The target was the bacterial 4-fold beta flower protein.

Target sequence: MAQWLYNSSGQPVAFVSGGDKVFSHSGQFIGRLDKDEVWHGAYKGEVVQGDLFLYKNGKGSTMRGTPGTPGTPGIPGRPGTRGARGLPFGYSDVDLD

Starting nanobody, numbered sequentially and not by an antibody scheme: QVQLVESGGGLVQAGGSLRLSCAASGFTLSRNTMYWYRQAPGKEREWVAAISSGGVPPRYADSVKGRFTISRDNAKNTVYLQMNSLKPEDTAVYYCNVPRYSISRGGKNYWGQGTQVTVSA

Co-folded model of the target and the binder:
């Protein structure tokens, strides 16, 4: 079951596949969840308020071992934009370039 | 490219007011948290005020609460700091700061060049 993650403006930007793998809305692998944090070598962001995908400012560039990139899953239907929730202090939206 | 430009500093007598501006280019400021910091000569830079995106109330350092008000004009991509009841201890260079993050470039802290505020007794 896929879970969608949103930016602070309420746009659906990523989804969780298999309970632990985070992909961009277009299917690019971002990283794996360790609790609420997303890692792929480096910290990529974290889940805040249950479904916001944000970057904790000042987290640094600590590296972990980089596992192999999984194959792209079937991309789930993208939900509509929700209402903006505002950006909590200490966080930035993740720009997926 | 991301750029932040502060303006509105100057010389003012104690009890006076100034309004500082932080104009942003290269990104949409209303989707970001913006911080005002200040640094007096010989002191460490200290946080003053912060404003974030919709619904989140602004925050202030205790030393400026009730005197300073942070606000945003999204049409101008600009954040303001209204400084009232100024004191000589408010004398400092004031900076705006926007932390940002992208997957490909990592975390970046953007700073403006600063604007000098001098409060005479």
């Amino acid at each position: 079951m896929a879970q969608w993650l949103y930016n602070s403006s309420g746009q659906p930007v990523a989804f969780v596949s298999g309970g632990d793998k985070v992909f961009s809305h277009s299917g690019q692998f971002i990283g794996r969840l360790d609790k609420d944090e997303v890692w792929h070598g480096a910290y990529k962001g974290e889940v805040v308020q249950g479904d916001l995908f944000l970057y904790k400012n000042g987290k640094g560039s600590t590296m972990r071992g980089t596992p192999g990139t999984p194959g792209t899953p079937g991309i789930p239907g993208r939900p509509g934009t929700r209402g903006a929730r505002g950006l909590p202090f200490g966080y930035s939206d993740v720009d997926l370039d | 490219q991301v750029q932040l430009v502060e303006s509105g500093g100057g010389l003012v007598q104690a009890g006076g007011s100034l309004r500082l501006s932080c104009a942003a280019s290269g990104f949409t400021l209303s989707r970001n948290t913006m911080y005002w910091y200040r640094q007096a000569p010989g002191k460490e830079r200290e946080w003053v005020a912060a404003i974030s995106s919709g619904g989140v109330p602004p925050r202030y350092a205790d030393s400026v609460k009730g005197r300073f008000t942070i606000s945003r004009d999204n049409a101008k991509n600009t954040v303001y700091l209204q400084m009232n009841s100024l004191k000589p201890e408010d004398t400092a260079v004031y900076y705006c700061n926007v932390p940002r993050y992208s997957i490909s470039r990592g975390g970046k802290n953007y700073w403006g060049q600063g604007t000098q505020v001098t409060v005479s007794a």

All structures and effects described here came from computation, and none was measured in an experiment.

The first variant, L29V in CDR1 of the nanobody, gave a predicted gain in binding. Neither leucine nor the shorter valine made lasting contact with the target, so the contacts did not explain the result. This variant became the parent sequence, the best design so far and the basis for the next substitution.

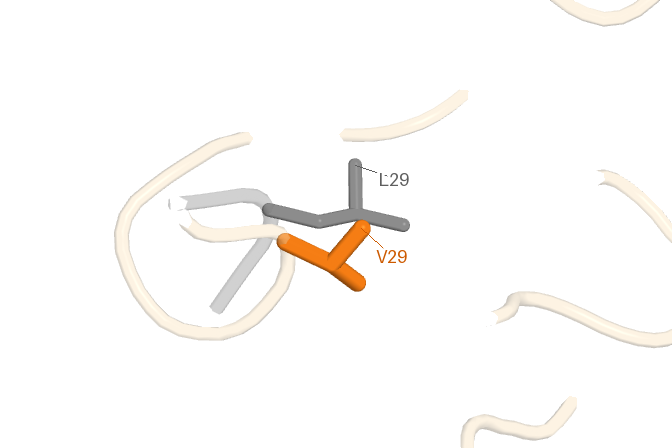
L29V in close-up, with the old side chain gray and the new one orange; target residues, blue in the close-ups, are too distant to appear here. Each close-up shows one of several predicted models, with close polar atoms joined by dashes; the text follows the consensus of the predictions, so the two can differ.

R31S, also in CDR1, left predicted binding about the same. The arginine had only grazed target S9, L87 and D93, and serine still brushed the last two. The long, charged side chain apparently contributed little, and the parent sequence was retained.

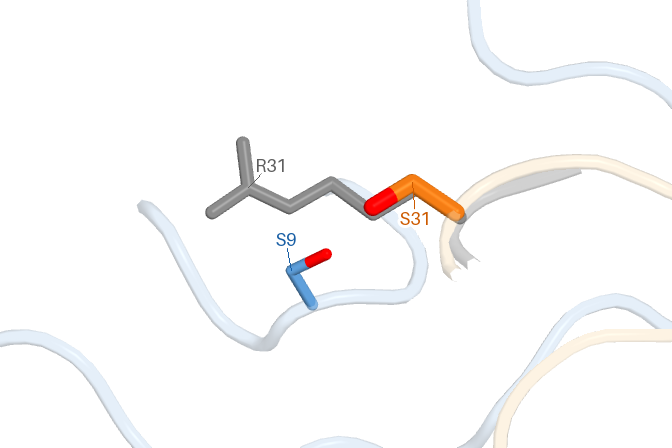
R31S with target S9.

With P58F in CDR2, predicted binding was much weaker. The proline had made only marginal contact with target F89, and the variant could not be placed reliably on the target. Proline restricts the backbone, so it may have mattered for the shape of the loop, or the phenylalanine may have been too bulky. P58 was kept.

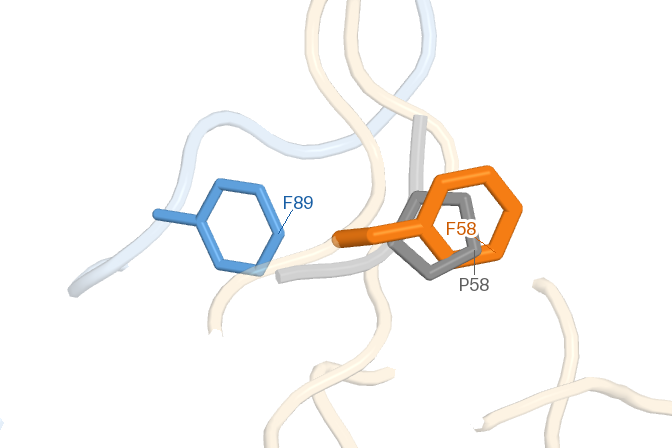
P58F with target F89.

Y101R in CDR3 caused a large predicted loss and was discarded. The tyrosine had rested against target K44, Y55 and V94 and hydrogen bonded to the backbone of K44, while its own backbone paired with that of target D95. No dependable model of the complex emerged with arginine, which probably replaced the ring poorly and would have brought a positive charge close to K44.

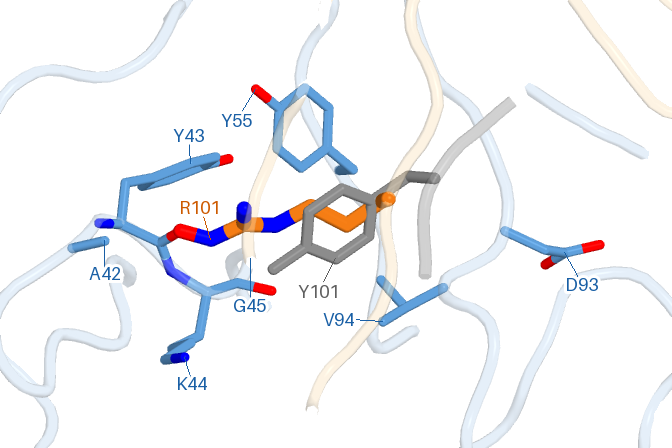
Y101R among target residues including K44, Y55 and V94.

The S53R variant was expected to be a much weaker binder and was dropped. In CDR2, S53 had formed a hydrogen bond to the backbone of target L87, whereas the arginine variant had no well-defined binding mode. A small hydroxyl can reach a backbone at close range, where a long side chain may not have fitted.

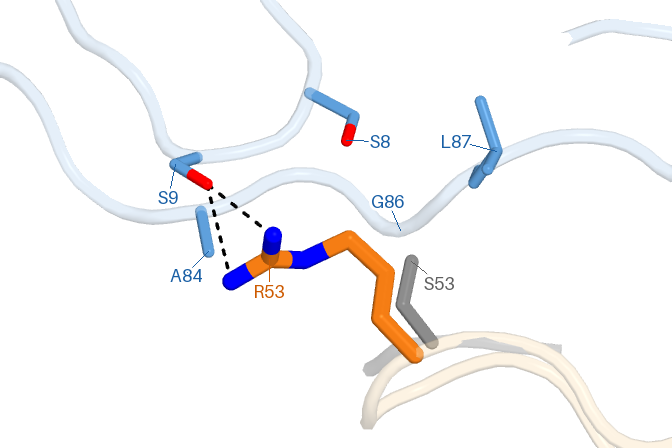
S53R near target S8, S9, A84, G86 and L87.

For I103K in CDR3, the predicted loss was large. The isoleucine had lain against target K44, V94 and L96, with a backbone hydrogen bond to the main chain of D95. With lysine, the placement of the nanobody became uncertain. A positive charge was likely unwelcome between hydrophobic residues and another lysine, and the substitution was not kept.

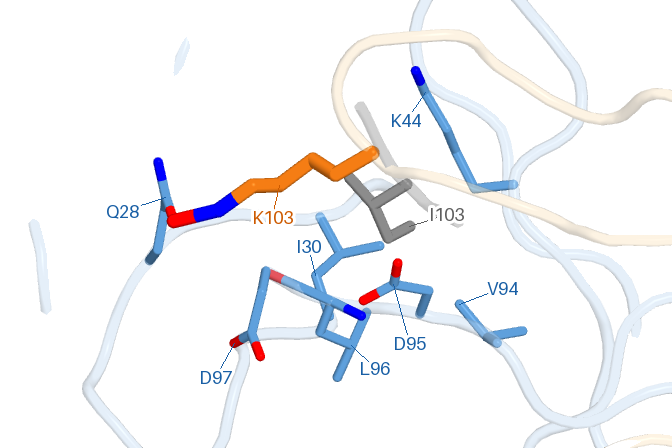
I103K among target residues including K44, V94 and L96.

S52G in CDR2 made predicted binding far weaker. The serine had hydrogen bonded to the backbone of target L87 and touched the ring of F89, and glycine did neither. Nanobody T33 and V56 also lost their contacts with F89, which suggested that this small side chain helped seat its neighbors on the target loop. S52 stayed.

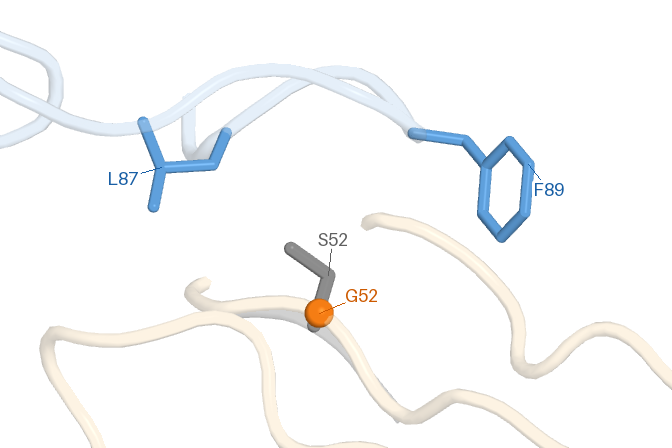
S52G with target L87 and F89.

Predicted binding was stronger with I103L. Leucine preserved the isoleucine's contacts with target K44, V94 and L96 and the backbone bond to D95, and it also reached target I30. The two side chains are equal in size, but leucine branches one carbon farther from the backbone, which seemed to suit this hydrophobic patch better. The variant became the parent sequence.

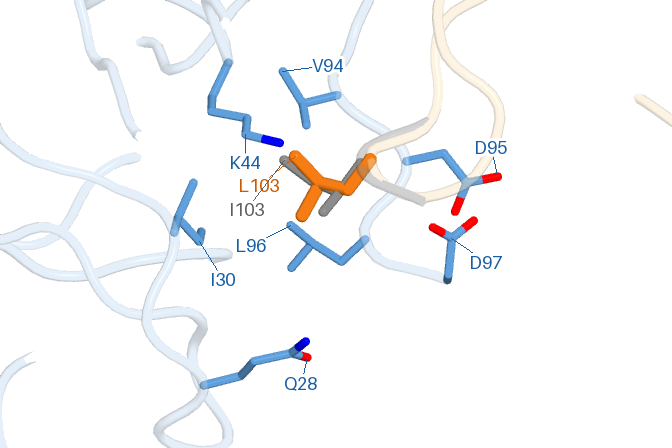
I103L among target residues including I30, K44, V94 and L96.

Y35G, at the end of CDR1, was expected to bind far more weakly and was set aside. The tyrosine had only skimmed target G90, and glycine made no persistent contact. So small a change in contacts hardly accounted for the outcome. Removing the ring may have left a cavity or loosened the nanobody's own structure beneath the binding loops.

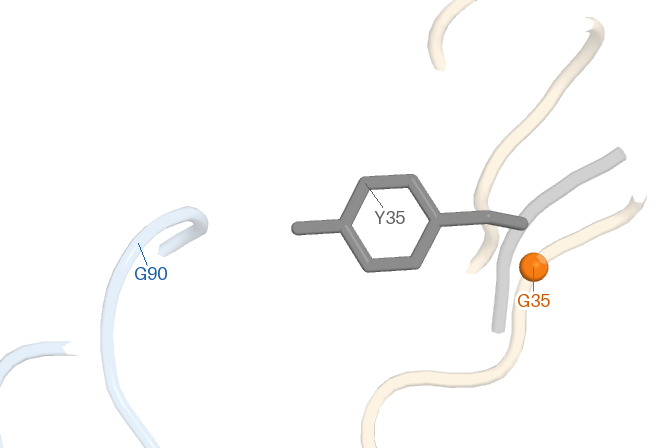
Y35G with target G90.

A predicted loss followed S104Y in CDR3. The serine had hydrogen bonded to target D97 through both its side chain and its backbone, but tyrosine scarcely reached that residue. Nanobody S102 also lost its contact with target D95. Although tyrosine carries a hydroxyl too, it probably held the group too far out to serve. The parent sequence was unchanged.

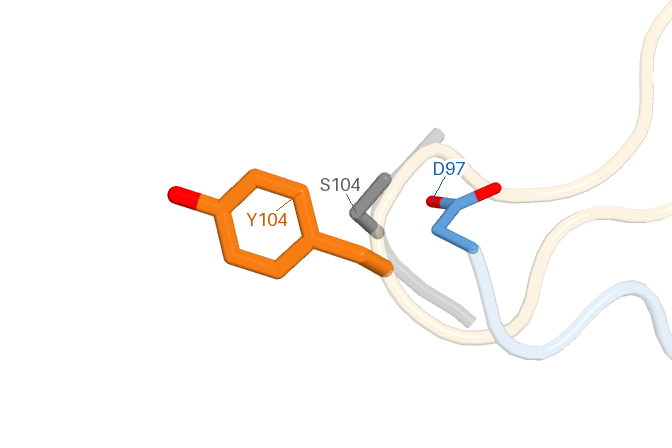
S104Y with target D97.

L103F weakened predicted binding. Phenylalanine kept the leucine's contacts with target I30 and V94 and added target S24 and F53, but it gave up K44, L96 and the backbone bond to D95. Elsewhere, nanobody R100 gained a salt bridge to D95, while S102 lost its hydrogen bond to D97. The larger ring appeared to shift CDR3 out of its pairing with the target's C-terminal tail, a cost the new contacts did not repay. Leucine was retained.

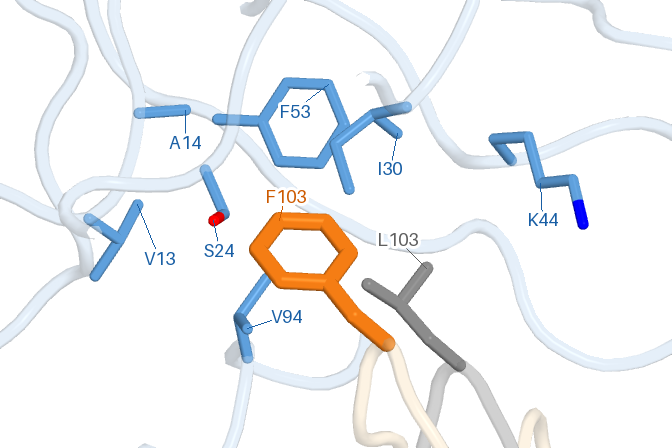
L103F among target residues including S24, I30, F53 and V94.

The CDR3 variant Y101I+S102T showed a large predicted loss and was not carried forward. In the parent sequence, Y101 had lain against target K44, Y55 and V94, while S102 had touched D95 and hydrogen bonded to D97. The variant gave no trustworthy arrangement of the complex. Loss of the aromatic ring was a plausible cause, but the effects of the two substitutions could not be separated.

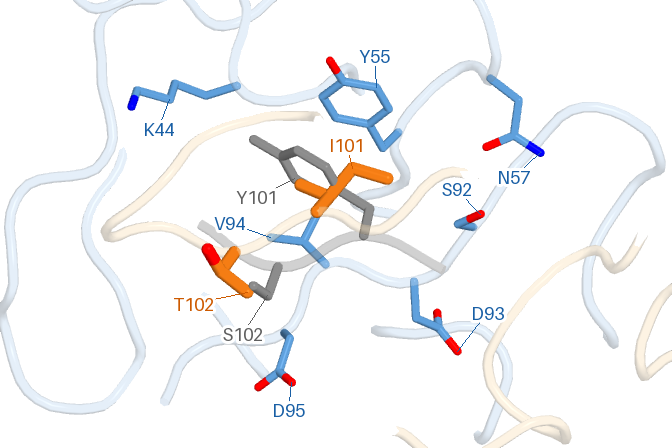
Y101I+S102T with target residues including K44, Y55, V94 and D95.

The G107E variant was expected to be a stronger binder. Glycine at this CDR3 position had made no stable contact. Glutamate settled against target Y55 and N57 and formed hydrogen bonds to Y55 and to the backbone of G58. Its reach and its ability to accept hydrogen bonds seemed to extend the interface enough to outweigh the loss of the bond between nanobody Y101 and the backbone of target K44. This became the new parent sequence.

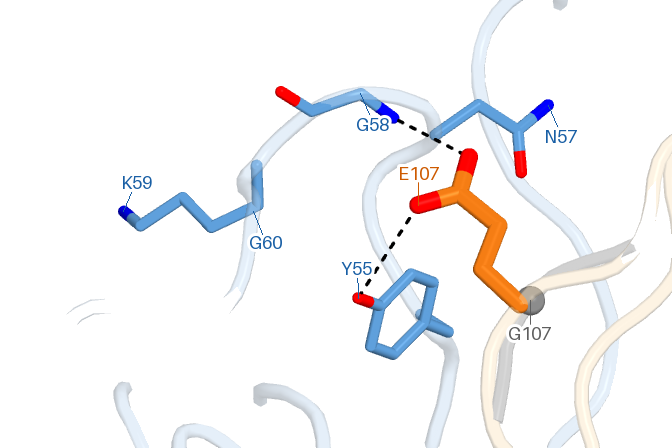
G107E beside target Y55, N57, G58, K59 and G60.

With Y101D, predicted binding was far weaker, and the variant was rejected. The tyrosine had still been nestled against target K44, Y55 and V94, and with aspartate the binding mode could not be resolved. A negative charge might have seemed a good partner for K44, yet both charges had now fared badly here. The site most likely depended on the broad, neutral surface of the ring.

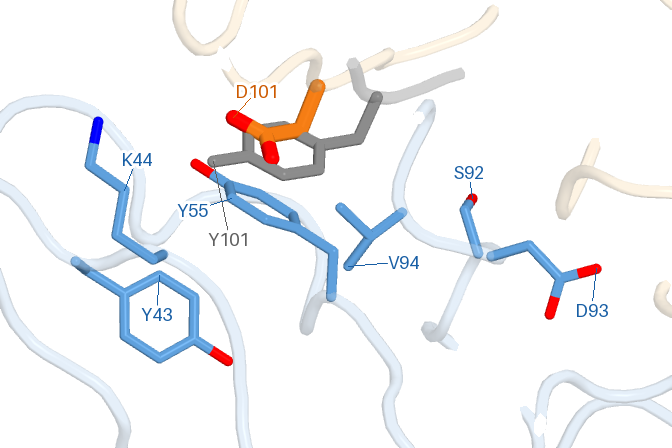
Y101D among target residues including K44, Y55 and V94.

T33N+V56Y, spanning CDR1 and CDR2, produced a predicted gain. Both original residues had leaned on target F89. N33 instead contacted L87 and hydrogen bonded to the backbone of P88, while Y56 spread across L87, P88 and F89 and hydrogen bonded to target Q49. Nanobody E107 lost its hydrogen bond to target Y55. Fuller coverage of the hydrophobic loop probably explained the gain, although neither substitution could be credited alone. Both entered the parent sequence.

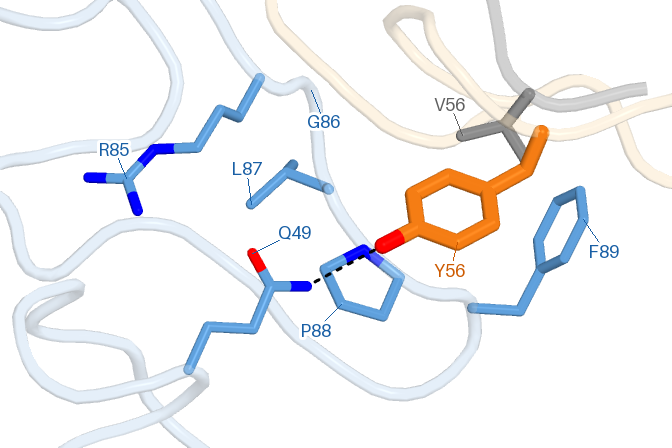
V56Y with target Q49 and the stretch from R85 to F89.

E107T led to weaker predicted binding. Threonine still touched target Y55 but lacked the glutamate's contact with N57 and its hydrogen bond to the backbone of G58. A new contact between nanobody N33 and target F89 did not compensate. Like the original glycine, threonine was apparently too short to reach that backbone, so E107 remained.

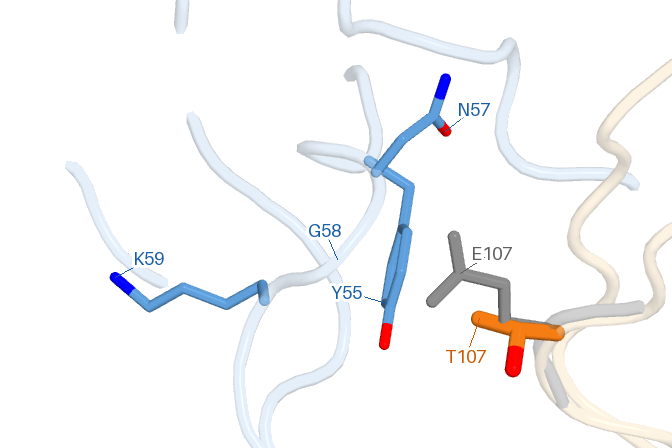
E107T beside target Y55, N57, G58 and K59.

Y35F made no appreciable difference to predicted binding. In this parent sequence the tyrosine rested against target F89, and phenylalanine did the same. Nanobody N33 gained contact with F89, while S52 lost its hydrogen bond to the backbone of L87. Together with Y35G, this suggested that the ring mattered and its hydroxyl was dispensable. The substitution was not adopted.

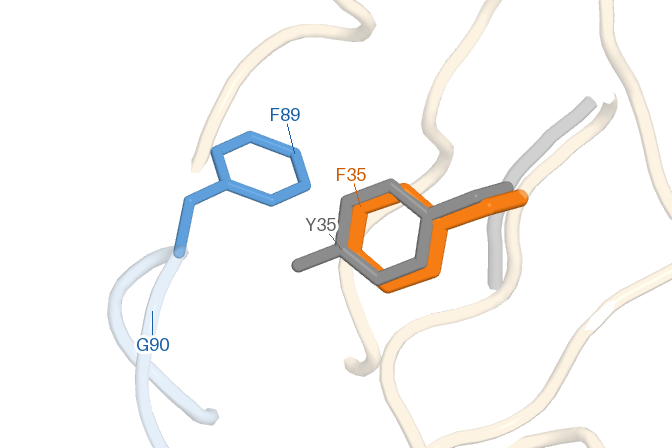
Y35F with target F89 and G90.

The best design overall was L29V+T33N+V56Y+I103L+G107E. It had a confidently modelled interface and was expected to be a much stronger binder than the starting nanobody.

Final sequence: QVQLVESGGGLVQAGGSLRLSCAASGFTVSRNNMYWYRQAPGKEREWVAAISSGGYPPRYADSVKGRFTISRDNAKNTVYLQMNSLKPEDTAVYYCNVPRYSLSRGEKNYWGQGTQVTVSA

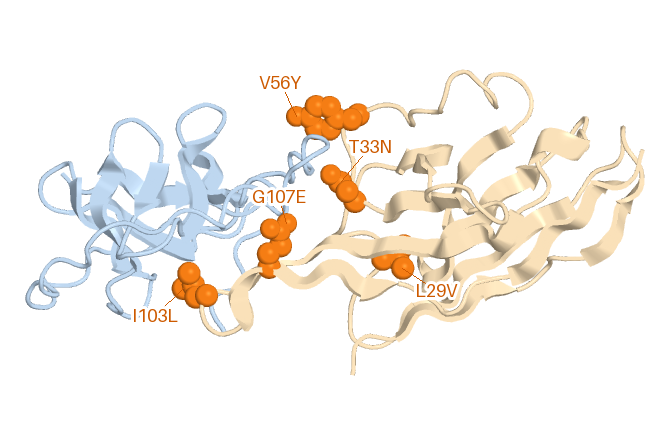
The whole final complex, with the target pale blue, the nanobody pale orange and the side chains that differ from the start shown as orange spheres.

Overall, the predictions favored a binder that held two regions of this target. One was the loop from L87 to F89, which offered both hydrophobic surface and exposed backbone. It was best served by small serines at nanobody positions 52 and 53, an aromatic ring at 35, and the pairing of N33 with Y56, with P58 preserved nearby.

The other was the target's tail from S92 to D97, together with I30, K44, Y55 and the turn at N57 and G58. Here the predictions favored a CDR3 that kept its backbone bonds to the tail, with tyrosine at 101 and a medium-sized aliphatic residue, preferably leucine, at 103. Serines at 102 and 104 supplied hydrogen bonds to target D97, and glutamate at 107 reached the backbone of target G58.

The predictions disfavored charge at nanobody positions 101 and 103, bulky replacements at 53, 58, 103 and 104, glycine at 35 or 52, and a short side chain at 107. Added contacts tended to help when they left the backbone pairing between CDR3 and the target's tail intact.